Reshaping an antibody Fv against a halobacterial output domain

The starting design is an antibody Fv whose loops lie across several strands and a short helix of its target, a Halobacterial output domain-containing protein from Halobacteria. All structures here are models, and every effect on binding comes from computation rather than experiment.

Target sequence, possibly one domain of the protein: MPIQTYRLEVRETDASGIDADVYDAEDMIVASTQVAYEDYGLEAPASRDGSPSAVAEFSTDVTTIDLQFERDDAGFVFRVFGDREEVATVRADDVEWEVD

Starting design: VH: QVQLVQSGAEVKKPGASVKVSCKASGYTFTDDFIHWVRQAPGQGLEWMGRINPEYGPTKYAPRLQDRVTMTRDTSTSTVYMELSSLRSEDTAVYYCARQDIFTPDYFAVWGQGTTVTVSS VL: DVVMTQSPLSLPVTLGQPASISCKSSQSSGDPRAKLYLNWFQQRPGQSPRRLIYKLSNRSSGVPDRFSGSGSGTDFTLKISRVEAEDVGVYYCMQGSHSSNTFGQGTRLEIK

Predicted starting complex, target first:
């Protein structure tokens, strides 16, 4: 495969959870996952200025893009794998994202 | 290898409760969900709810939320589904199924099913 | 609230011939993520369901390449290029999310 540029966007949705999406160069979503705060016993403030988000750009020549997340003591970690090699990571930190 | 093994068949009277177990093996409860799906005789699959066994929170199908309770015991890698106030239309095979860390990677692994018969 | 509608509900097929099963989502949005949550399951007589296809078109381990999934928008299709005797059973589509997990009604495939 030729090298292509991708973008991982991680965004909070209405203080209820997190959407994580990988876009290709044509802005088509090629991988996606979702986290609901309620599934982890978490809450975000009902009202605040702007929803938190994070972005990572990366380039790779792989045939498959996979997106995983994990929960640890401090937040959610979103990892992108290309042909089983990690090619991008974004963290949604509980303190920075005001999640409790 | 990952497996889900369920408790045996149950026969109950209307108004009783039933508690079905689902024991996971070949992995530890981390970043996964255990779902329950039932199937009445000759009918399709009906999603009942899910539990996050590591952290405990649950979500139930609205039609069942007044009667269903899901719990877990992390020390035995077992989840439980309890359905109360049983009716004849609750006669079904009850399955547990795993949603693993590749969300939304749904139900690569299913339990063998537990037949619950509700008859007077 | 999302309804998954399968057609046909009964599908008699001659051995060696192709089969096609349609699944339509009632969700009217053009959500580009919807296809990534589409799964297909097979249930052989007397057995637990088995996942065939996940994330629209990915075959699960051990699933023959005669099975393929496709679709866009709200319209999804499972195809079997050449039906074999072991393919007898009921096929379900499912669109999963953290808020909703909805199965289609099932399509019963039989050898005629």
């Amino acid at each position: 495969m030729p090298i292509q540029t991708y973008r991982l966007e991680v965004r909070e949705t209405d203080a209820s959870g997190i959407d994580a999406d990988v876009y290709d160069a044509e802005d088509m979503i090629v991988a996606s996952t979702q986290v609901a705060y309620e599934d982890y016993g978490l809450e975000a403030p009902a009202s605040r200025d702007g929803s938190p988000s994070a972005v990572a750009e990366f380039s790779t020549d792989v045939t498959t893009i996979d997106l995983q997340f994990e929960r640890d003591d401090a937040g959610f970690v979103f990892r992108v794998f290309g042909d089983r090699e990690e090619v991008a990571t974004v963290r949604a930190d509980d303190v920075e994202w005001e999640v409790d | 290898q990952v497996q889900l093994v369920q408790s045996g068949a149950e026969v109950k009277k209307p108004g009783a409760s039933v508690k079905v177990s689902c024991k996971a093996s070949g992995y530890t409860f981390t970043d996964d969900f255990i779902h329950w799906v039932r199937q009445a005789p000759g009918q399709g699959l009906e999603w009942m709810g899910r539990i996050n066994p590591e952290y405990g929170p649950t979500k139930y199908a609205p039609r069942l939320q007044d009667r269903v309770t899901m719990t877990r015991d992390t020390s035995t890698s077992t989840v439980y589904m309890e359905l109360s106030s049983l009716r004849s239309e609750d006669t079904a095979v009850y399955y547990c199924a795993r949603q693993d860390i590749f969300t939304p990677d749904y139900f690569a692994v299913w339990g063998q099913g537990t037949t619950v018969t509700v008859s007077s | 609230d999302v309804v998954m509608t399968q057609s046909p509900l009964s599908l008699p097929v001659t051995l060696g011939q192709p089969a096609s099963i349609s699944c339509k989502s009632s969700q009217s949005s053009g959500d580009p993520r919807a296809k990534l949550y589409l799964n297909w399951f097979q249930q052989r007589p007397g057995q637990s369901p088995r996942r065939l296809i996940y994330k629209l078109s990915n075959r699960s381990s051990g699933v023959p390449d005669r099975f393929s999934g496709s679709g866009s928008g709200t319209d999804f299709t499972l195809k079997i290029s050449r039906v074999e005797a072991e393919d007898v059973g009921v096929y379900y589509c499912m669109q999963g999310s953290h808020s909703s997990n909805t199965f289609g009604q099932g399509t019963r495939l039989e050898i005629k």

HC and LC mark the antibody's heavy and light chains, each numbered sequentially; other residues belong to the target. At the target helix, HC R50 forms a salt bridge with D39, HC N52 hydrogen-bonds to the D39 backbone, and HC K59 pairs with E38. HC F33, HC Y55 and HC P57 gather around Y40. On the strands, LC R33 pairs with D21, LC Y37 hydrogen-bonds to S32, and LC H98 to Q34. Each mutant is compared with the template, the best design so far.

What does HC P57A do? Computed binding stays about level. Proline rests against D39 and Y40, whereas alanine reaches only D39, so that Y40 contact seems dispensable. The template stays.

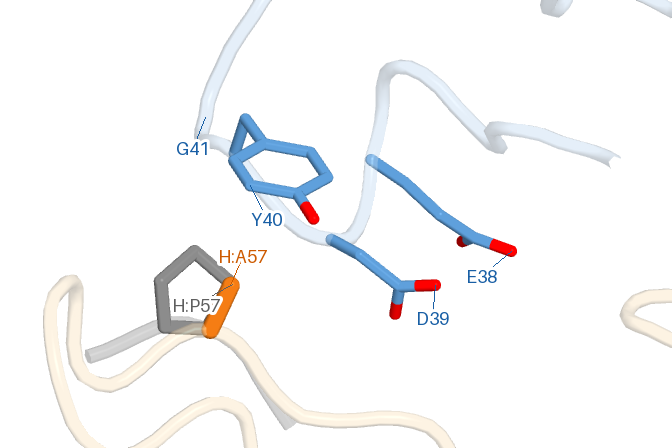
HC P57A beside target D39 and Y40, with the old side chain gray, the new one orange and target residues blue. Throughout, dashed lines are the polar contacts of just the one model drawn; some don't hold up in repeat predictions, and the text doesn't count them.

How does LC H98R fare? It is predicted to strengthen binding. Histidine contacts Q34 and A36; arginine lies along G17, V35 and A36, makes a backbone hydrogen bond to Q34 and forms a salt bridge with D19. Its length and positive charge probably suit this acidic spot. Nearby, LC Y37 gains a hydrogen bond to the T33 backbone. This mutant becomes the template.

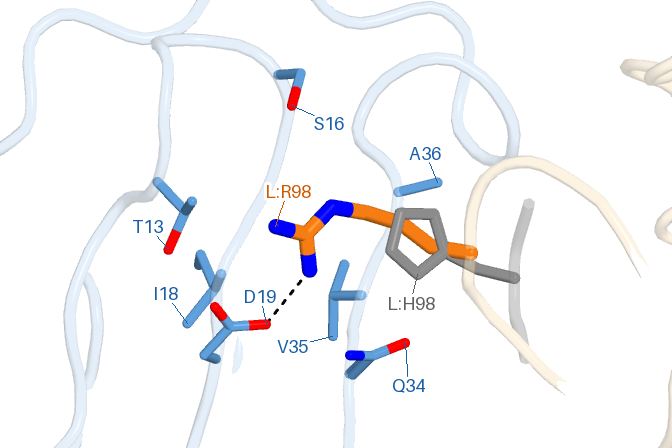
LC H98R with target D19, Q34, V35 and A36.

What does HC P57A do on this template? Again, no real change in binding is expected. Alanine keeps the D39 contact and gives up Y40, as before, and is not carried forward.

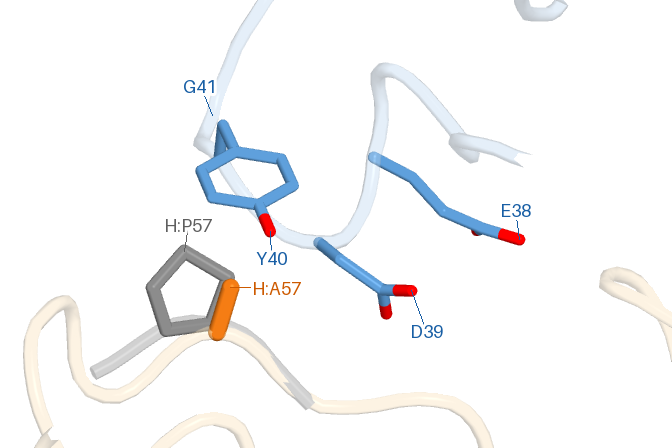
HC P57A with target E38, D39, Y40 and G41.

What follows from HC P104V? Computed binding goes down. Both residues sit against T33, so the local contact does not explain it. Elsewhere, LC R33 loses a salt bridge that it makes with D19 in the template, and LC R98 leaves G17, suggesting that the branched valine shifts the fit.

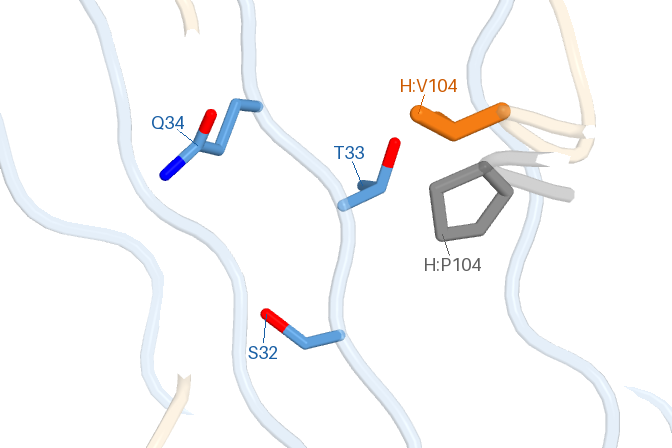
HC P104V near target S32, T33 and Q34.

How about HC F33A + HC N52F? The pair is predicted to impair binding severely. In the template, HC F33 leans on D39 and HC N52 bonds to its backbone; the mutant has no reliable modelled placement. Removing one ring and putting another in place of a polar side chain may spoil the fit around D39, but the two effects cannot be separated.

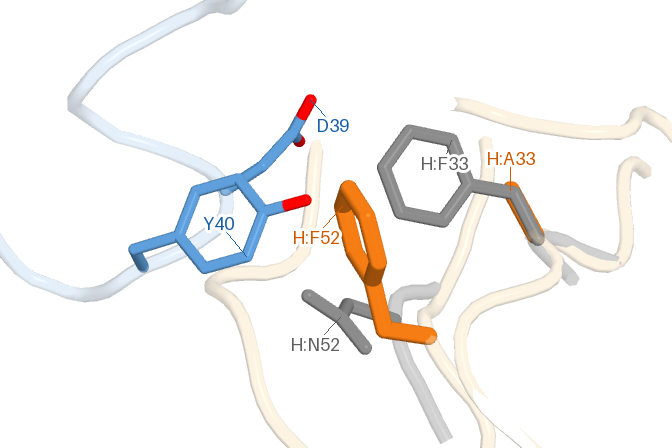
HC F33A + HC N52F, overlaid on the template's pose, with target D39 and Y40.

And HC N52I alone? It is expected to hurt. Isoleucine touches D39, but its side chain cannot replace asparagine's hydrogen bond to the target backbone. HC F33, HC P57 and HC K59 also lose packing against the helix, so that bond may help seat the surrounding residues.

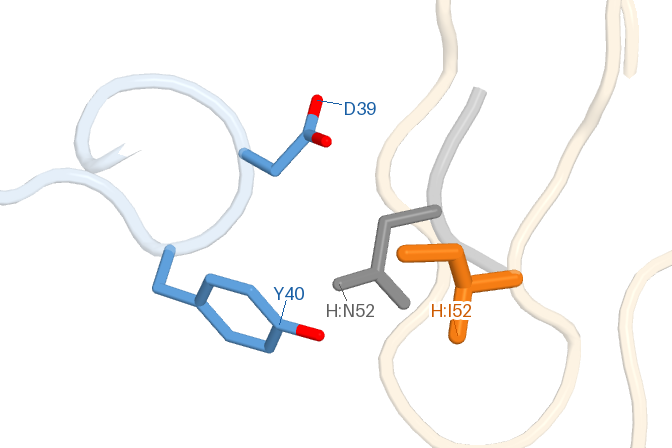
HC N52I beside target D39 and Y40.

What happens with LC R98D? Computed binding falls steeply. Arginine pairs with D19 and reaches G17, V35 and A36, while the mutant's position on the target is uncertain. A short, negative aspartate would forfeit the salt bridge and could repel D19.

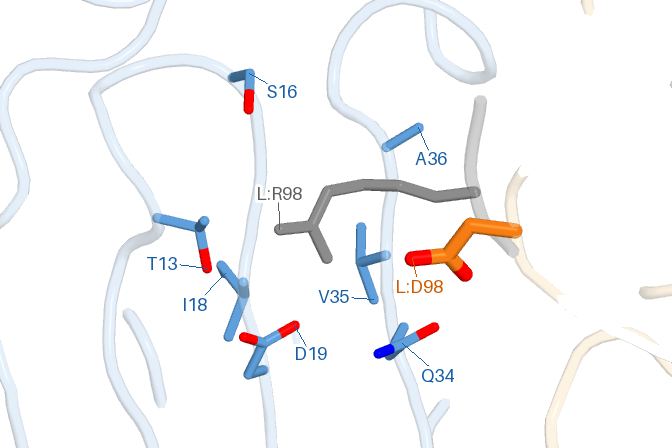
LC R98D with target D19, Q34, V35 and A36.

Where does HC N52I + LC R33T lead? Binding is predicted to weaken greatly. The changes remove side chains that bond to the D39 backbone and pair with D19 and D21, and no dependable pose emerges. HC N52I alone does less harm, which suggests that LC R33 matters despite lying near the like-charged target R11.

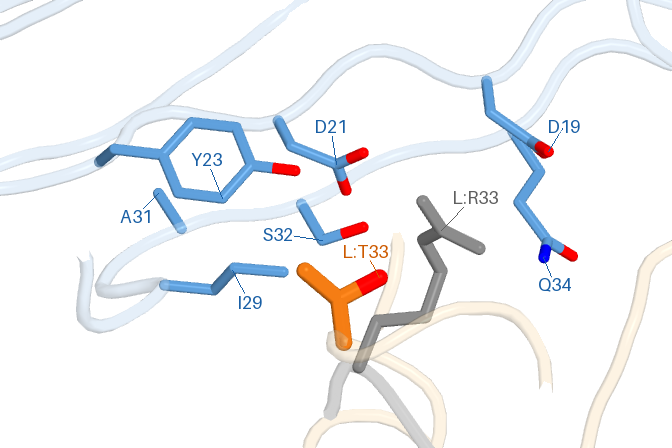
LC R33T, overlaid on the template's pose, with target D19, D21 and S32.

What is the effect of HC R50K? It is predicted to impair binding. Lysine keeps the salt bridge with D39, yet packing is lost between HC K59 and E38, LC L36 and I29, and LC R98 and G17. Charge alone appears insufficient; arginine's longer reach and broad, flat tip may position the Fv better.

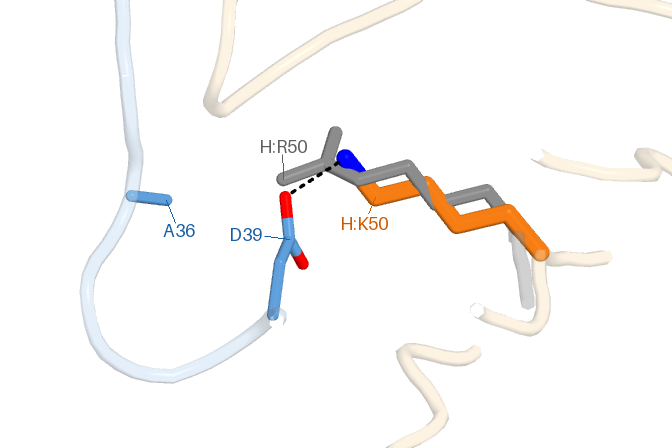
HC R50K near target A36 and D39.

How does LC P32A + LC R98F turn out? Computed binding drops sharply. The template has LC P32 against I29 and LC R98 paired with D19, but the mutant cannot be placed with confidence. Phenylalanine's inability to form that salt bridge is a plausible cause, though losing the proline may contribute.

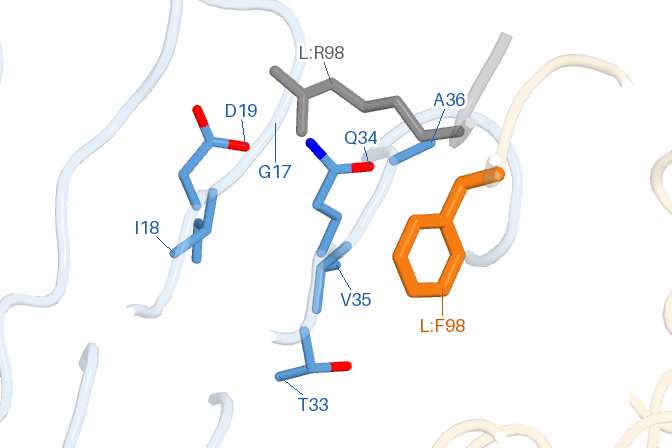
LC R98F with target G17, D19, Q34 and A36.

What comes of LC Y37Q? Predicted binding is essentially unchanged. Tyrosine lies along S32, T33 and Q34, with hydrogen bonds to S32 and the T33 backbone, whereas glutamine only grazes Q34. LC R98 gains some packing on Q34, but the contacts do not readily explain the tolerance. The template keeps tyrosine.

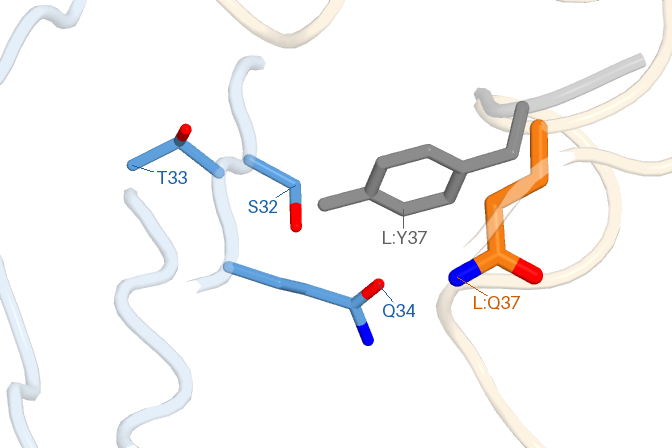
LC Y37Q beside target S32, T33 and Q34.

What about HC R50I? It is expected to hurt badly, and the bound arrangement becomes uncertain. Isoleucine cannot replace arginine's salt bridge with D39. Since lysine keeps that bridge and costs less, both charge and shape seem to count here.

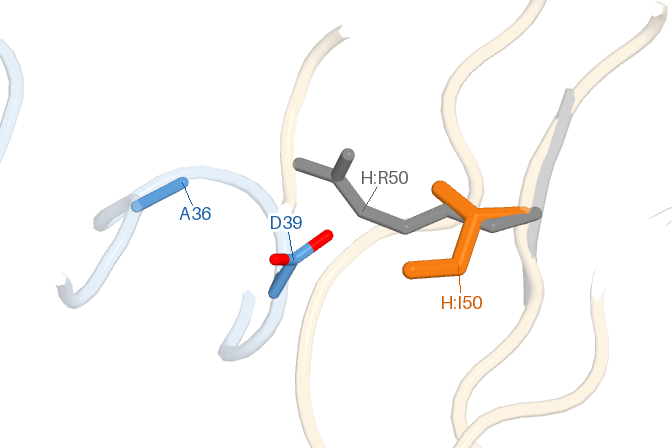
HC R50I, overlaid on the template's pose, with target A36 and D39.

How does the design respond to LC L36G? Computed binding goes far down. Leucine covers I29, A31 and S32, and with glycine no trustworthy pose is found. Deleting the side chain probably uncovers this largely nonpolar patch and may loosen the antibody loop.

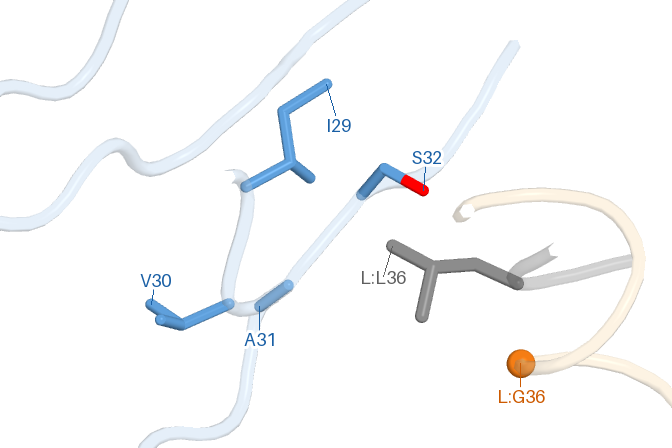
LC L36G with target I29, V30, A31 and S32.

What does HC P104N bring? Computed binding goes up. Proline presses on T33, while asparagine only brushes S32, T33 and Q34. However, HC F102 gains a hydrogen bond from its backbone to that of F69. Asparagine may let the loop settle against the target strand in a way that neither proline nor valine allows. It joins LC H98R in the template.

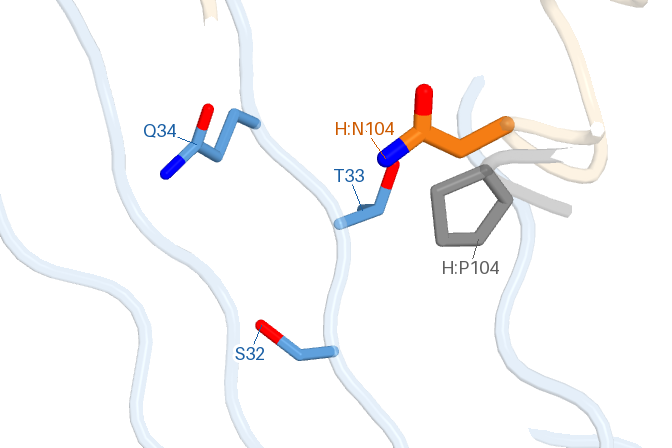
HC P104N near target S32, T33 and Q34.

What results from LC S97T + LC R98L? The pair is predicted to weaken binding greatly. LC S97 scarcely meets Q34, and threonine makes no consistent contact. Leucine lies against Q34, V35 and A36 but lacks arginine's salt bridge with D19 and hydrogen bond to the I18 backbone. Those losses are the likelier cause, although neither change is tested alone.

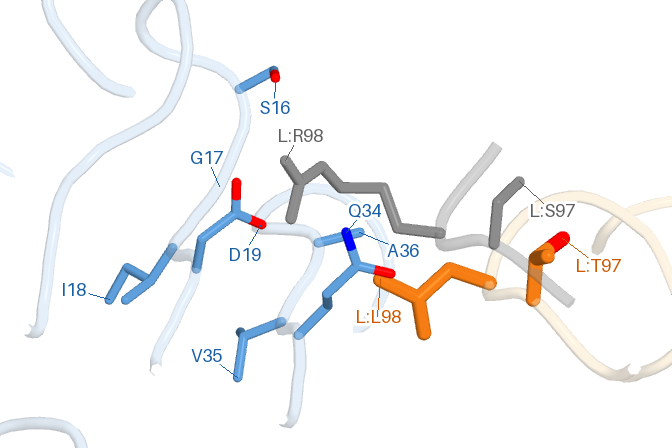
LC S97T + LC R98L with target I18, D19, Q34 and A36.

How does HC I101P + HC F102R compare? It is predicted to improve binding and is kept. At HC 101, isoleucine's packing on F69 gives way to proline's faint contacts with T33, Q34, Y40 and F69. At HC 102, arginine retains the backbone bond with F69, rests on F69 instead of E70, and adds a backbone hydrogen bond to T33, with no salt bridge. HC F33 also regains contact with Y40. A better loop shape may be responsible, but neither change can be credited alone.

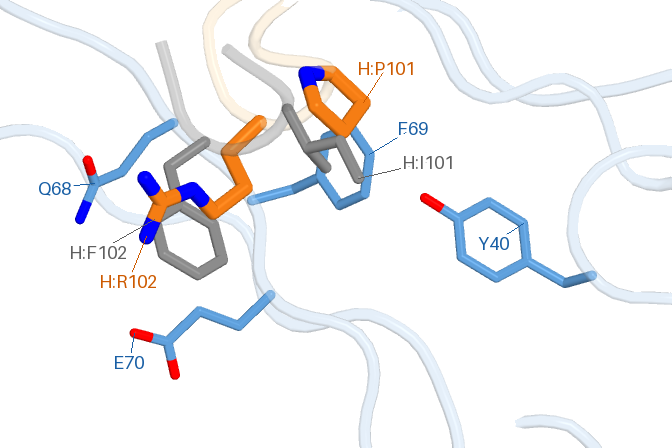
HC I101P + HC F102R with target Y40, Q68, F69 and E70.

The best design overall carries HC I101P + HC F102R + HC P104N + LC H98R. Its computed binding is far stronger than the starting design's, and its interface is modelled with confidence. In it, HC N104 hydrogen-bonds to T33 and the Q34 backbone.

Final design: VH: QVQLVQSGAEVKKPGASVKVSCKASGYTFTDDFIHWVRQAPGQGLEWMGRINPEYGPTKYAPRLQDRVTMTRDTSTSTVYMELSSLRSEDTAVYYCARQDPRTNDYFAVWGQGTTVTVSS VL: DVVMTQSPLSLPVTLGQPASISCKSSQSSGDPRAKLYLNWFQQRPGQSPRRLIYKLSNRSSGVPDRFSGSGSGTDFTLKISRVEAEDVGVYYCMQGSRSSNTFGQGTRLEIK

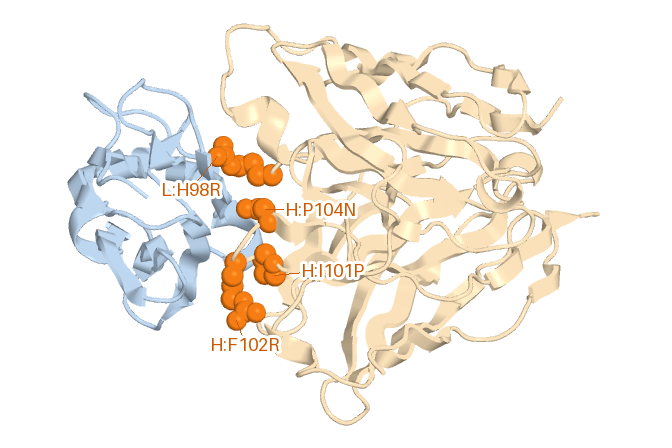
The final complex, with the target pale blue, the binder pale orange and side chains that differ from the start as orange spheres.

Against this target, the predictions favor arginines facing the aspartates: HC R50 at D39, LC R98 at D19 and, on less direct evidence, LC R33 at D19 and D21. They also favor a small hydrogen-bonding side chain at HC 52 for the D39 backbone, and leucine's nonpolar bulk at LC 36 over I29 and A31. The preferred heavy-chain loop combines HC P101, HC R102 and HC N104, bonding to T33, Q34 and F69. HC 57 tolerates alanine and LC 37 tolerates glutamine, without predicted gain. The predictions argue against lysine or isoleucine at HC 50, hydrophobic replacements at HC 52, valine at HC 104, glycine at LC 36, and an acidic or, probably, a nonpolar residue at LC 98.